The target was the bacterial transcription elongation factor GreAB.

Target sequence: MSTMTSNRTIYITKADMTRLRSLIESMKSSREDLKTLRAELDQAQVVTAEELPEDVISMNSKASLRDLETDELMVYTLVFPAKANIDEGMISVLAPIGTAMLGRKVGDEFAWQIPAGTVRLKVENVLYQPEAAGHFNL

Starting nanobody, numbered sequentially rather than by an antibody scheme: QVQLVETGGGLVQAGGSLRLSCATSGFSVSKFAMGWYRQAPGKERELVASILRSGRTFYADSVKGRFTISRDNAKNTISLEMNSLKPDDTAVYYCNILGFYREDDDNWGQGTQVTVSS

Predicted starting complex, target first:
């Protein structure tokens, strides 16, 4: 089956773009996940915190994801690497799942590429978005 | 905090069998996709078997039909049953969580050596 894919344009705040660019530039650029994230940021629409749709997964957002094969629900908070803690569900944006989450909105179905293959996920809810809550300190 | 301890390696004749075990702490194996990797001298680490949260499994073509990954949630362990072993299976074997660490992160265990003699 032929699959048609188009570039996705994610919304990202100026503050998050600045911090993500700085983070990526401090890392080795040979990593495949960094190439994907860099490409997504290059195509992103930079918006103000007020313009960011409240159903979008931004940095420090907490979201529920549905595994479409198992129907299991997972709850993750998307964080910068220094705050990562997998046992607490705090997932680095540099982790493969974190990269896949950034910029998705409620209702989006997406593929999470892992070494073993593809996991199909759906964003079921954004439980906390700093921008929507008026929490602008990161 | 996360710890991974691989055991069960050893020297075995071609055609033989081994069962590897991965004891984990600092997380629940039931909540994550897990995998077994191997690294032969002079080669990159390669994923050979994985098990998703659902129980769905995947295998590299080179081990398909010979290796079986399993998970024991009560013991918080992952195992790799290796049958019909070949000299090409000689490597240090490692377990890890899939999709949450970069490959060059410092979260790998010491691994367990498997040596298959002809």
């Amino acid at each position: 089956m032929s699959t048609m894919t188009s570039n996705r344009t994610i919304y990202i705040t100026k503050a998050d773009m600045t911090r993500l660019r700085s983070l990526i530039e401090s890392m080795k650029s040979s990593r495949e996940d960094l190439k994907t994230l860099r490409a997504e940021l290059d195509q992103a629409q930079v918006v103000t915190a007020e313009e960011l749709p409240e159903d979008v997964i931004s940095m420090n957002s907490k979201a529920s994801l549905r595994d479409l094969e198992t129907d299991e629900l997972m709850v993750y908070t998307l964080v910068f690497p220094a705050k990562a803690n997998i046992d607490e569900g705090m997932i680095s944006v540099l982790a493969p799942i974190g990269t896949a989450m950034l910029g998705r909105k409620v209702g989006d179905e997406f593929a999470w590429q892992i070494p073993a293959g593809t996991v199909r996920l759906k964003v079921e809810n954004v439980l906390y978005q700093p921008e929507a809550a008026g929490h602008f300190n990161l | 905090q996360v710890q991974l301890v691989e055991t069960g390696g050893g020297l075995v004749q071609a055609g033989g069998s081994l069962r590897l075990s991965c004891a984990t702490s600092g997380f629940s194996v039931s909540k994550f996709a897990m995998g077994w990797y191997r690294q032969a001298p002079g080669k990159e680490r390669e994923l050979v078997a994985s098990i998703l949260r659902s129980g769905r499994t995947f295998y590299a073509d080179s081990v398909k039909g010979r290796f079986t990954i399993s998970r024991d949630n009560a013991k918080n362990t992952i195992s790799l049953e290796m049958n019909s072993l070949k000299p090409d299976d000689t490597a240090v074997y490692y377990c890890n969580i899939l999709g949450f660490y970069r490959e060059d992160d410092d979260n790998w265990g010491q691994g367990t050596q498997v040596t298959v003699s002809s």

All structures and outcomes described here were computed, not measured, with each effect judged at a predicted binding interface.

The first mutant changed binder Phe100, in CDR3, to Arg, and predicted affinity was lower than for the starting design. The phenyl ring had rested among target Tyr76, Ile86, Ile91, Ile97 and Trp112, a broad hydrophobic patch. With Arg there, the nanobody could not be placed reliably on the target. A charged side chain is costly to bury among such residues, which probably accounted for the loss. The starting design remained the incumbent.

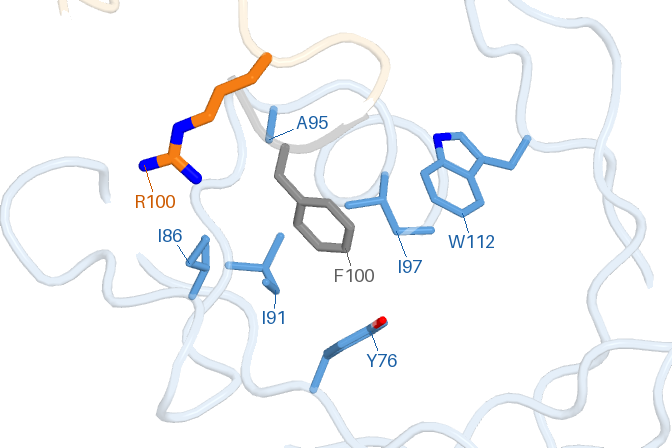
Binder Phe100 (gray) to Arg (orange), laid onto the earlier pose, with target residues in blue, including Tyr76, Ile97 and Trp112. Dashes in these pictures mark polar contacts in a single prediction; a bond that most other predictions lack is treated as absent in the text.

Swapping Phe58 to Met in CDR2 together with Phe100 to Ser lowered predicted affinity. Phe58 had lain against target Ala116, and Phe100 had covered the hydrophobic patch. The mutant gave no dependable complex from which to read new contacts. A small, polar Ser would be expected to leave that patch unfilled, but the effects of the two swaps could not be separated.

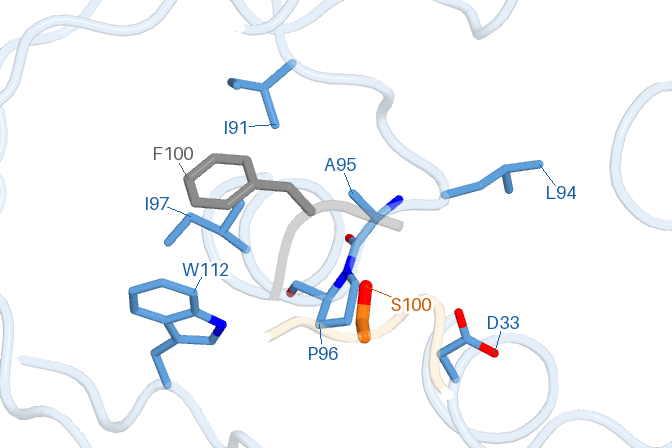
Binder Phe100 to Ser, laid onto the earlier pose, with target residues including Ile91, Pro96, Ile97 and Trp112.

Ser28 to Thr, in CDR1, left predicted affinity about the same. Neither residue held a consistent contact with the target, so the added methyl group apparently had nothing to engage or disturb in this pose. The swap was not kept.

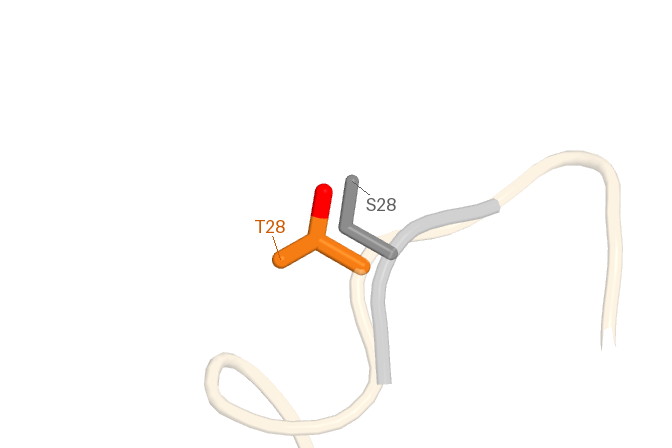
Binder Ser28 to Thr, with no target residue near enough to be drawn.

With Leu52 to Phe in CDR2 and Glu103 to Asp in CDR3, predicted affinity was lower. Leu52 had only grazed target Ile114, Glu103 had no regular partner, and the mutant's position on the target was uncertain. A rigid ring at 52 might have crowded the surface around Ile114, but neither swap was tested alone.

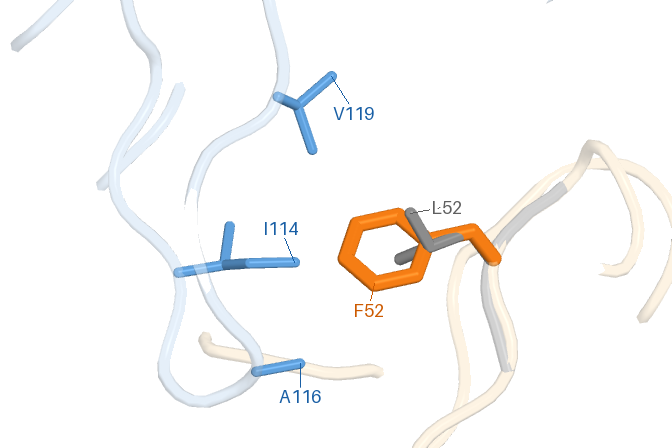
Binder Leu52 to Phe, laid onto the earlier pose, beside target Ile114, Ala116 and Val119.

The next mutant carried Lys31 to Thr in CDR1, and its predicted affinity fell. Lys31 had made no lasting contact with the target, yet replacing it with a shorter, uncharged residue left the complex without a well-defined arrangement. The contacts did not explain this result.

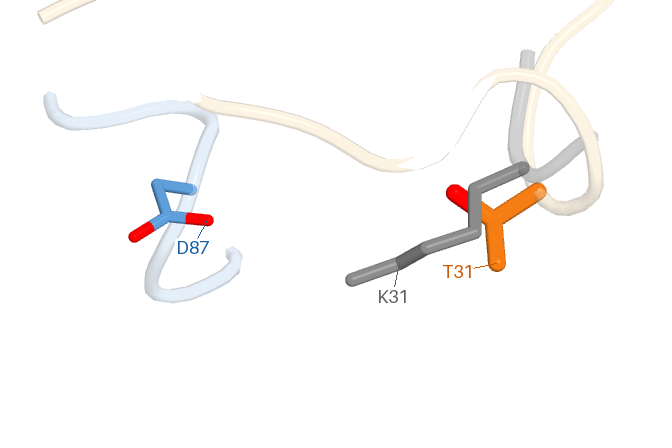
Binder Lys31 to Thr, shown with target Asp87.

Two CDR3 swaps, Leu98 to Asn and Tyr101 to Asn, together gave lower predicted affinity. Leu98 had leaned on target Ile114, while Tyr101 had brushed target Ile86 and Pro96. No trustworthy pose emerged for the mutant. Small polar amides were plausibly a poor match for these nonpolar neighbors, though either swap could have been responsible. The starting design was still the incumbent.

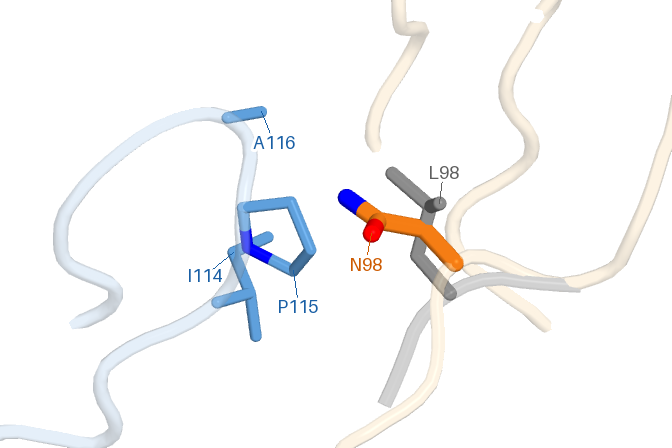
Binder Leu98 to Asn, laid onto the earlier pose, near target Ile114, Pro115 and Ala116.

Changing Gly99 to Lys in CDR3 raised predicted affinity, and this mutant became the incumbent. Gly99 had formed a backbone-to-backbone hydrogen bond with target Ile97, whereas Lys99 only skimmed target Pro96. The pose shifted, however, and the bond to Ile97 passed to the backbone of binder Phe100, which left target Tyr76 and Ile86 and gained Pro96. Binder Arg53 added packing against its salt-bridge partner, target Glu72, and framework Leu47 lost contact with target Ala116. Since the lysine formed no salt bridge, the benefit seemed to come from reseating the loop, perhaps because a residue less flexible than glycine favored a different backbone shape.

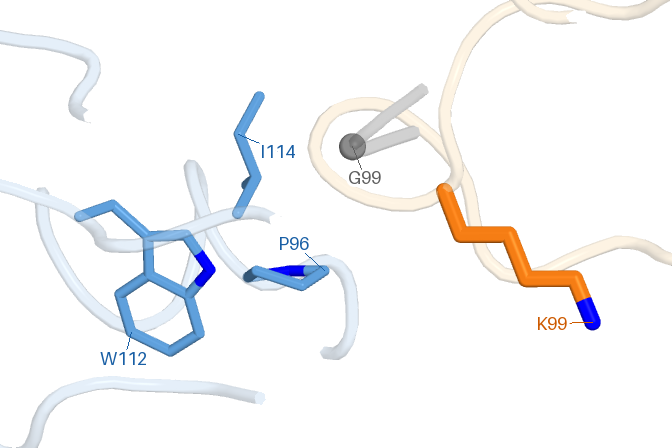
Binder Gly99 to Lys, with target Pro96, Trp112 and Ile114.

On the Lys99 background, Tyr101 to Phe reduced predicted affinity. Tyr101 had sat against target Ile97. Phe kept that contact and added target Tyr76, and binder Leu98 reached target Trp112. The extra packing therefore gave no account of the loss. The hydroxyl may have suited a partly exposed position, although no hydrogen bond to the target was seen for it.

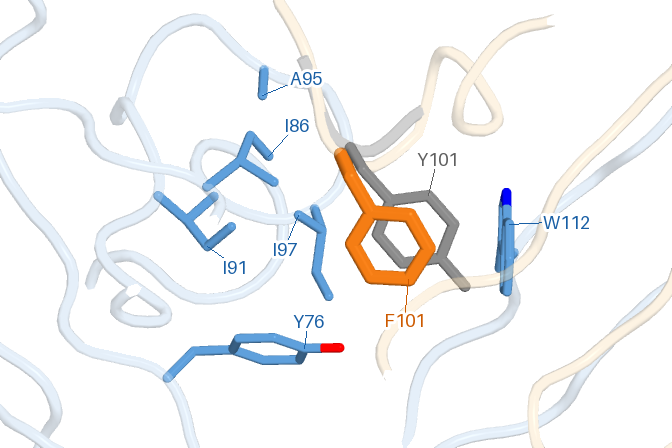
Binder Tyr101 to Phe, among target residues including Tyr76, Ile86, Ile97 and Trp112.

When Phe32 in CDR1 was swapped to Asp, predicted affinity was lower. Asp still met target Ile86, as the ring had, but it brought a negative charge close to target Asp87. Binder Arg53 also lost its salt bridge and packing with target Glu72, and binder Ile97 parted from target Ile86. New contacts from binder Phe58 to target Gly117 and binder Tyr101 to target Ile86 did not compensate. Charge repulsion and a carboxylate against a nonpolar side chain were likely contributors.

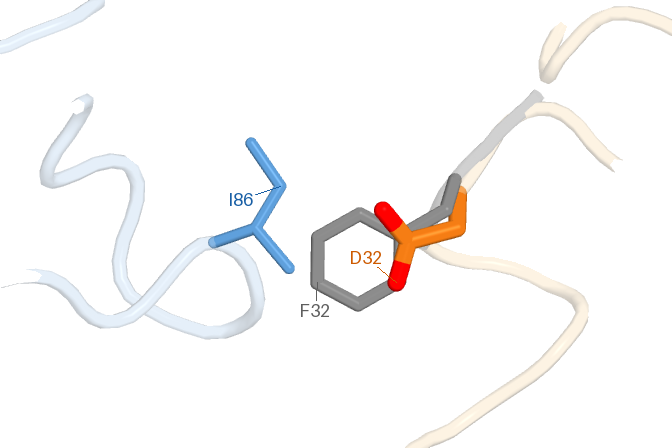
Binder Phe32 to Asp beside target Ile86, with the old binder laid onto the new pose.

Phe100 to Tyr made predicted affinity far lower. In the incumbent, this ring nestled among target Pro96, Ile97, Trp112, Val119 and Leu121, with its backbone bonded to that of Ile97. The mutant had no convincing placement. Tyr differs by just a hydroxyl, which suggested that the pocket offered neither room nor a polar partner for that group.

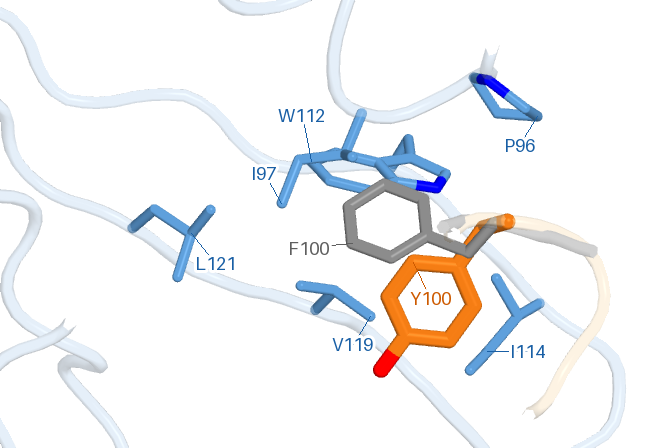
Binder Phe100 to Tyr, with target Pro96, Ile97, Trp112, Ile114, Val119 and Leu121.

A mutant combining Glu103 to Asp and Asp104 to Gly in CDR3 had higher predicted affinity, and both swaps were carried forward. In the incumbent, Glu103 had touched target Leu94. Asp103 kept that contact and formed a salt bridge with target Arg31. Binder Asp104 had paired with Arg31 in the starting design but by now had no stable partner, and neither did Gly104. The shorter acid may have presented its charge better, with glycine easing the neighboring backbone. Neither swap could take sole credit, and Asp103 had earlier been part of a losing pair on the starting design.

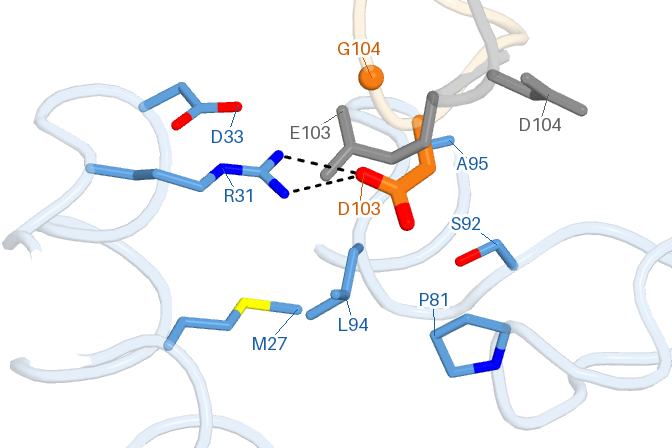
Binder Glu103 to Asp and Asp104 to Gly, with target residues including Arg31, Ser92 and Leu94.

Against this new incumbent, Phe100 to Leu lowered predicted affinity. Leu preserved the backbone hydrogen bond with target Ile97 and the packing against Ile97 and Trp112, but no longer reached target Pro96, Ile114 or Val119. Hydrophobic character alone appeared insufficient, since the smaller side chain filled less of the pocket than the flat ring.

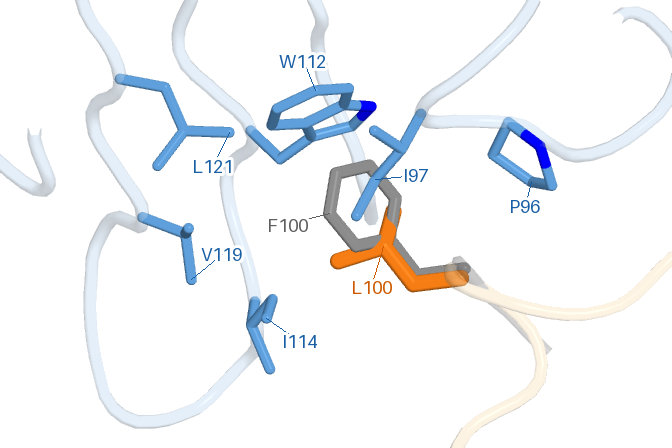
Binder Phe100 to Leu, with target Pro96, Ile97, Trp112, Ile114, Val119 and Leu121.

Pairing Phe100 to Leu with Asp105 to Leu, also in CDR3, left predicted affinity far lower than the incumbent's. Phe100 had occupied the hydrophobic pocket, whereas Asp105 had no persistent target contact. The double mutant could not be positioned with confidence. Its loss exceeded that of Leu100 alone, which implied that the swap at 105 added a cost.

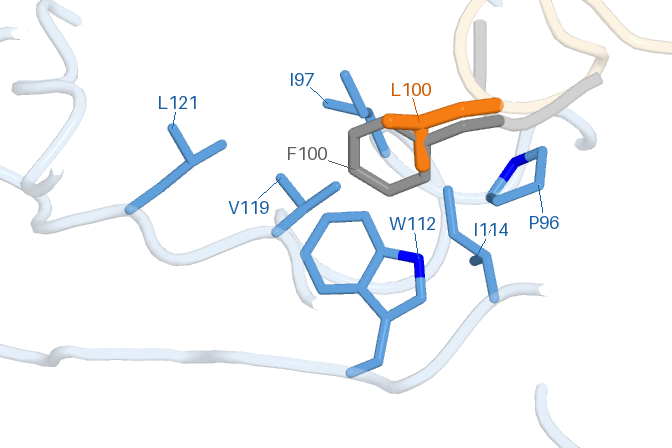
Binder Phe100 to Leu in the double mutant, with target residues including Pro96, Ile97, Trp112 and Val119.

Asp105 to Leu by itself gave lower predicted affinity. Neither side chain engaged the target consistently, so the contacts offered no explanation. Asp might have helped to hold the shape of CDR3, or simply suited a solvent-facing position better than Leu. It stayed in the incumbent.

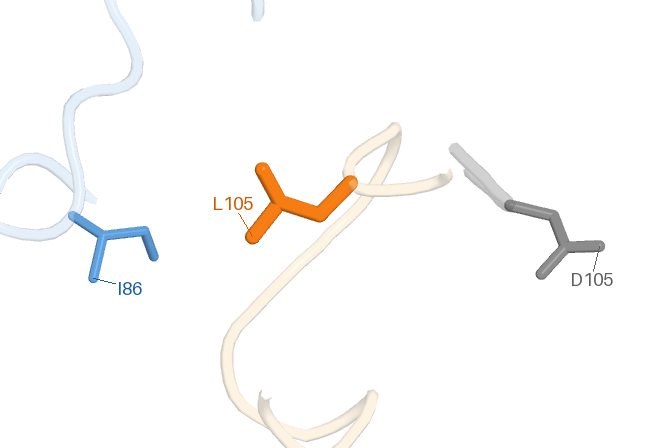
Binder Asp105 to Leu, shown with target Ile86, with the old binder laid onto the new pose.

After Ala33 in CDR1 was changed to Ile, predicted affinity was essentially unchanged. Ala33 had no regular contact with the target. Ile just reached target Ile114 and Val119, and binder Leu98 gained packing against Ile114. These additions were apparently too marginal to matter, and the incumbent kept Ala33.

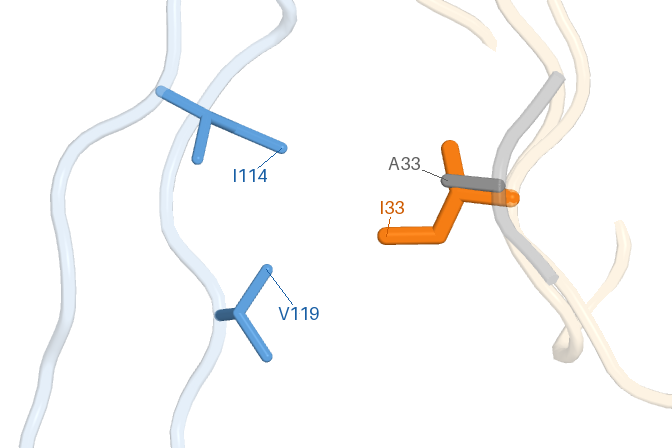
Binder Ala33 to Ile, near target Ile114 and Val119.

Phe32 to Val produced higher predicted affinity and a new incumbent. Val lay against target Ile86 as Phe had, but the pose shifted. Binder Ser28 now hydrogen-bonded to target Asp87 through both backbone and side chain, and binder Arg53 formed a hydrogen bond with target Tyr76. In exchange, binder Leu52, Phe58 and Ile97 lost their packing against target Ala116, Pro115 and Ile86, respectively. A more compact nonpolar residue probably let CDR1 approach Asp87 while still covering Ile86, without the charge that Asp32 had introduced.

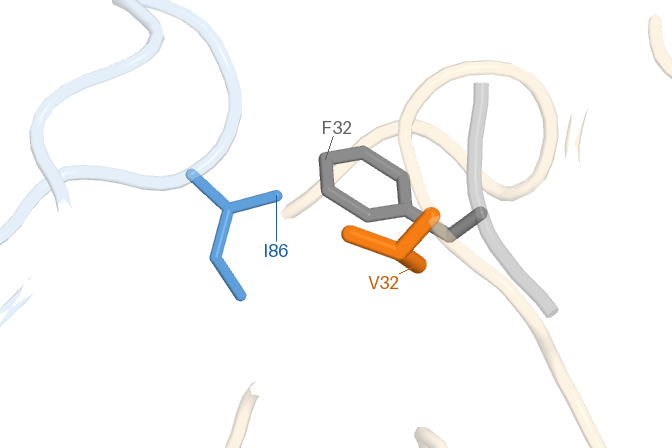
Binder Phe32 to Val, beside target Ile86.

With Val32 then swapped to Ile, predicted affinity was higher, and this mutant took over as the incumbent. The contact with target Ile86 persisted, as did the bonds from binder Ser28 to target Asp87, while binder Arg53 lost its hydrogen bond to target Tyr76. No new partner appeared. The extra carbon may have improved the fit against Ile86 without restoring the bulk of a ring.

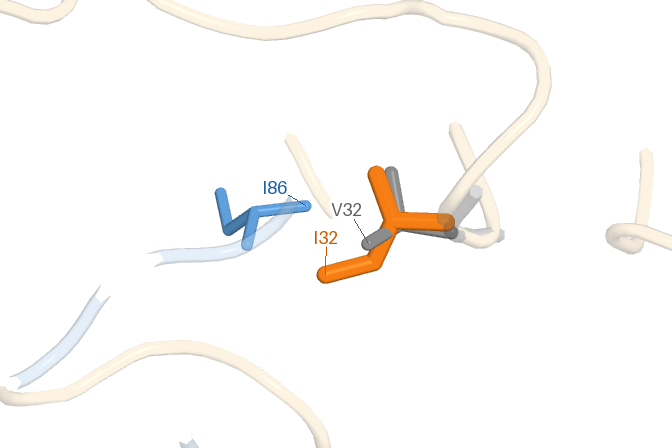
Binder Val32 to Ile, beside target Ile86.

Tyr59 to Leu, in CDR2, made no appreciable difference to predicted affinity. Tyr59 had made glancing contact with target Pro115 and Ala116, and Leu retained only the touch on Ala116. Elsewhere, binder Arg53 gained packing against target Glu72. Position 59 seemed peripheral to the interface, and the swap was not adopted.

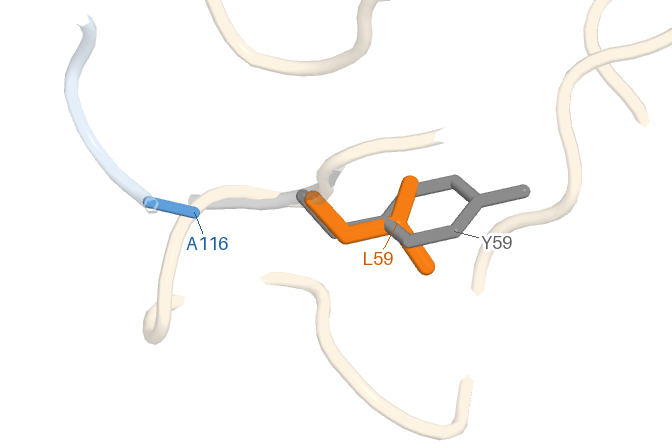
Binder Tyr59 to Leu, near target Ala116.

The best design overall carried Phe32 to Ile, Gly99 to Lys, Glu103 to Asp and Asp104 to Gly. Its predicted affinity was far higher than that of the starting nanobody, and its interface was modelled with confidence.

Final sequence: QVQLVETGGGLVQAGGSLRLSCATSGFSVSKIAMGWYRQAPGKERELVASILRSGRTFYADSVKGRFTISRDNAKNTISLEMNSLKPDDTAVYYCNILKFYRDGDDNWGQGTQVTVSS

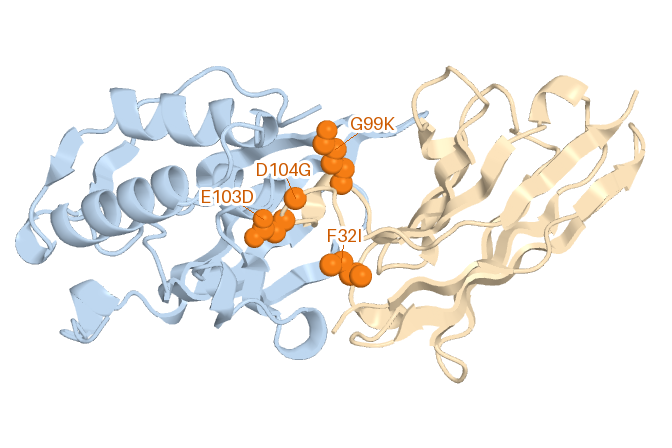
The whole final complex, with the target in pale blue, the binder in pale orange and the side chains that differ from the start as orange spheres.

Above all, the predictions favored Phe at binder position 100, seated among target Pro96, Ile97, Phe110, Trp112 and Leu121, with its backbone bonded to Ile97. Beside it, they preferred Lys to Gly at 99, where the side chain ended up against target Trp112, and Tyr to Phe at 101, against target Ile97. A second hydrophobic site centered on target Ile86, covered by binder Phe27 and residue 32. A medium-sized, branched nonpolar residue did best at 32, with Ile ahead of Val and Val ahead of Phe.

Around these sites, the favored design met the target's charges with complementary partners. Binder Asp103, introduced together with Gly104, paired with target Arg31 and hydrogen-bonded to target Ser92. Binder Ser28 bonded to target Asp87, and binder Arg53 bridged to target Glu72 while resting on Met74. Binder Phe58 and Leu47 covered the target stretch from Ile114 to Gly117, although they, like Arg53, were never tested individually.

The predictions argued against a charged, hydroxyl-bearing or smaller residue at binder position 100, an acid at 32 next to target Asp87, and Asn at both 98 and 101. They also favored keeping binder Lys31 and Asp105, whose swaps lowered predicted affinity even though neither had a consistent contact with the target.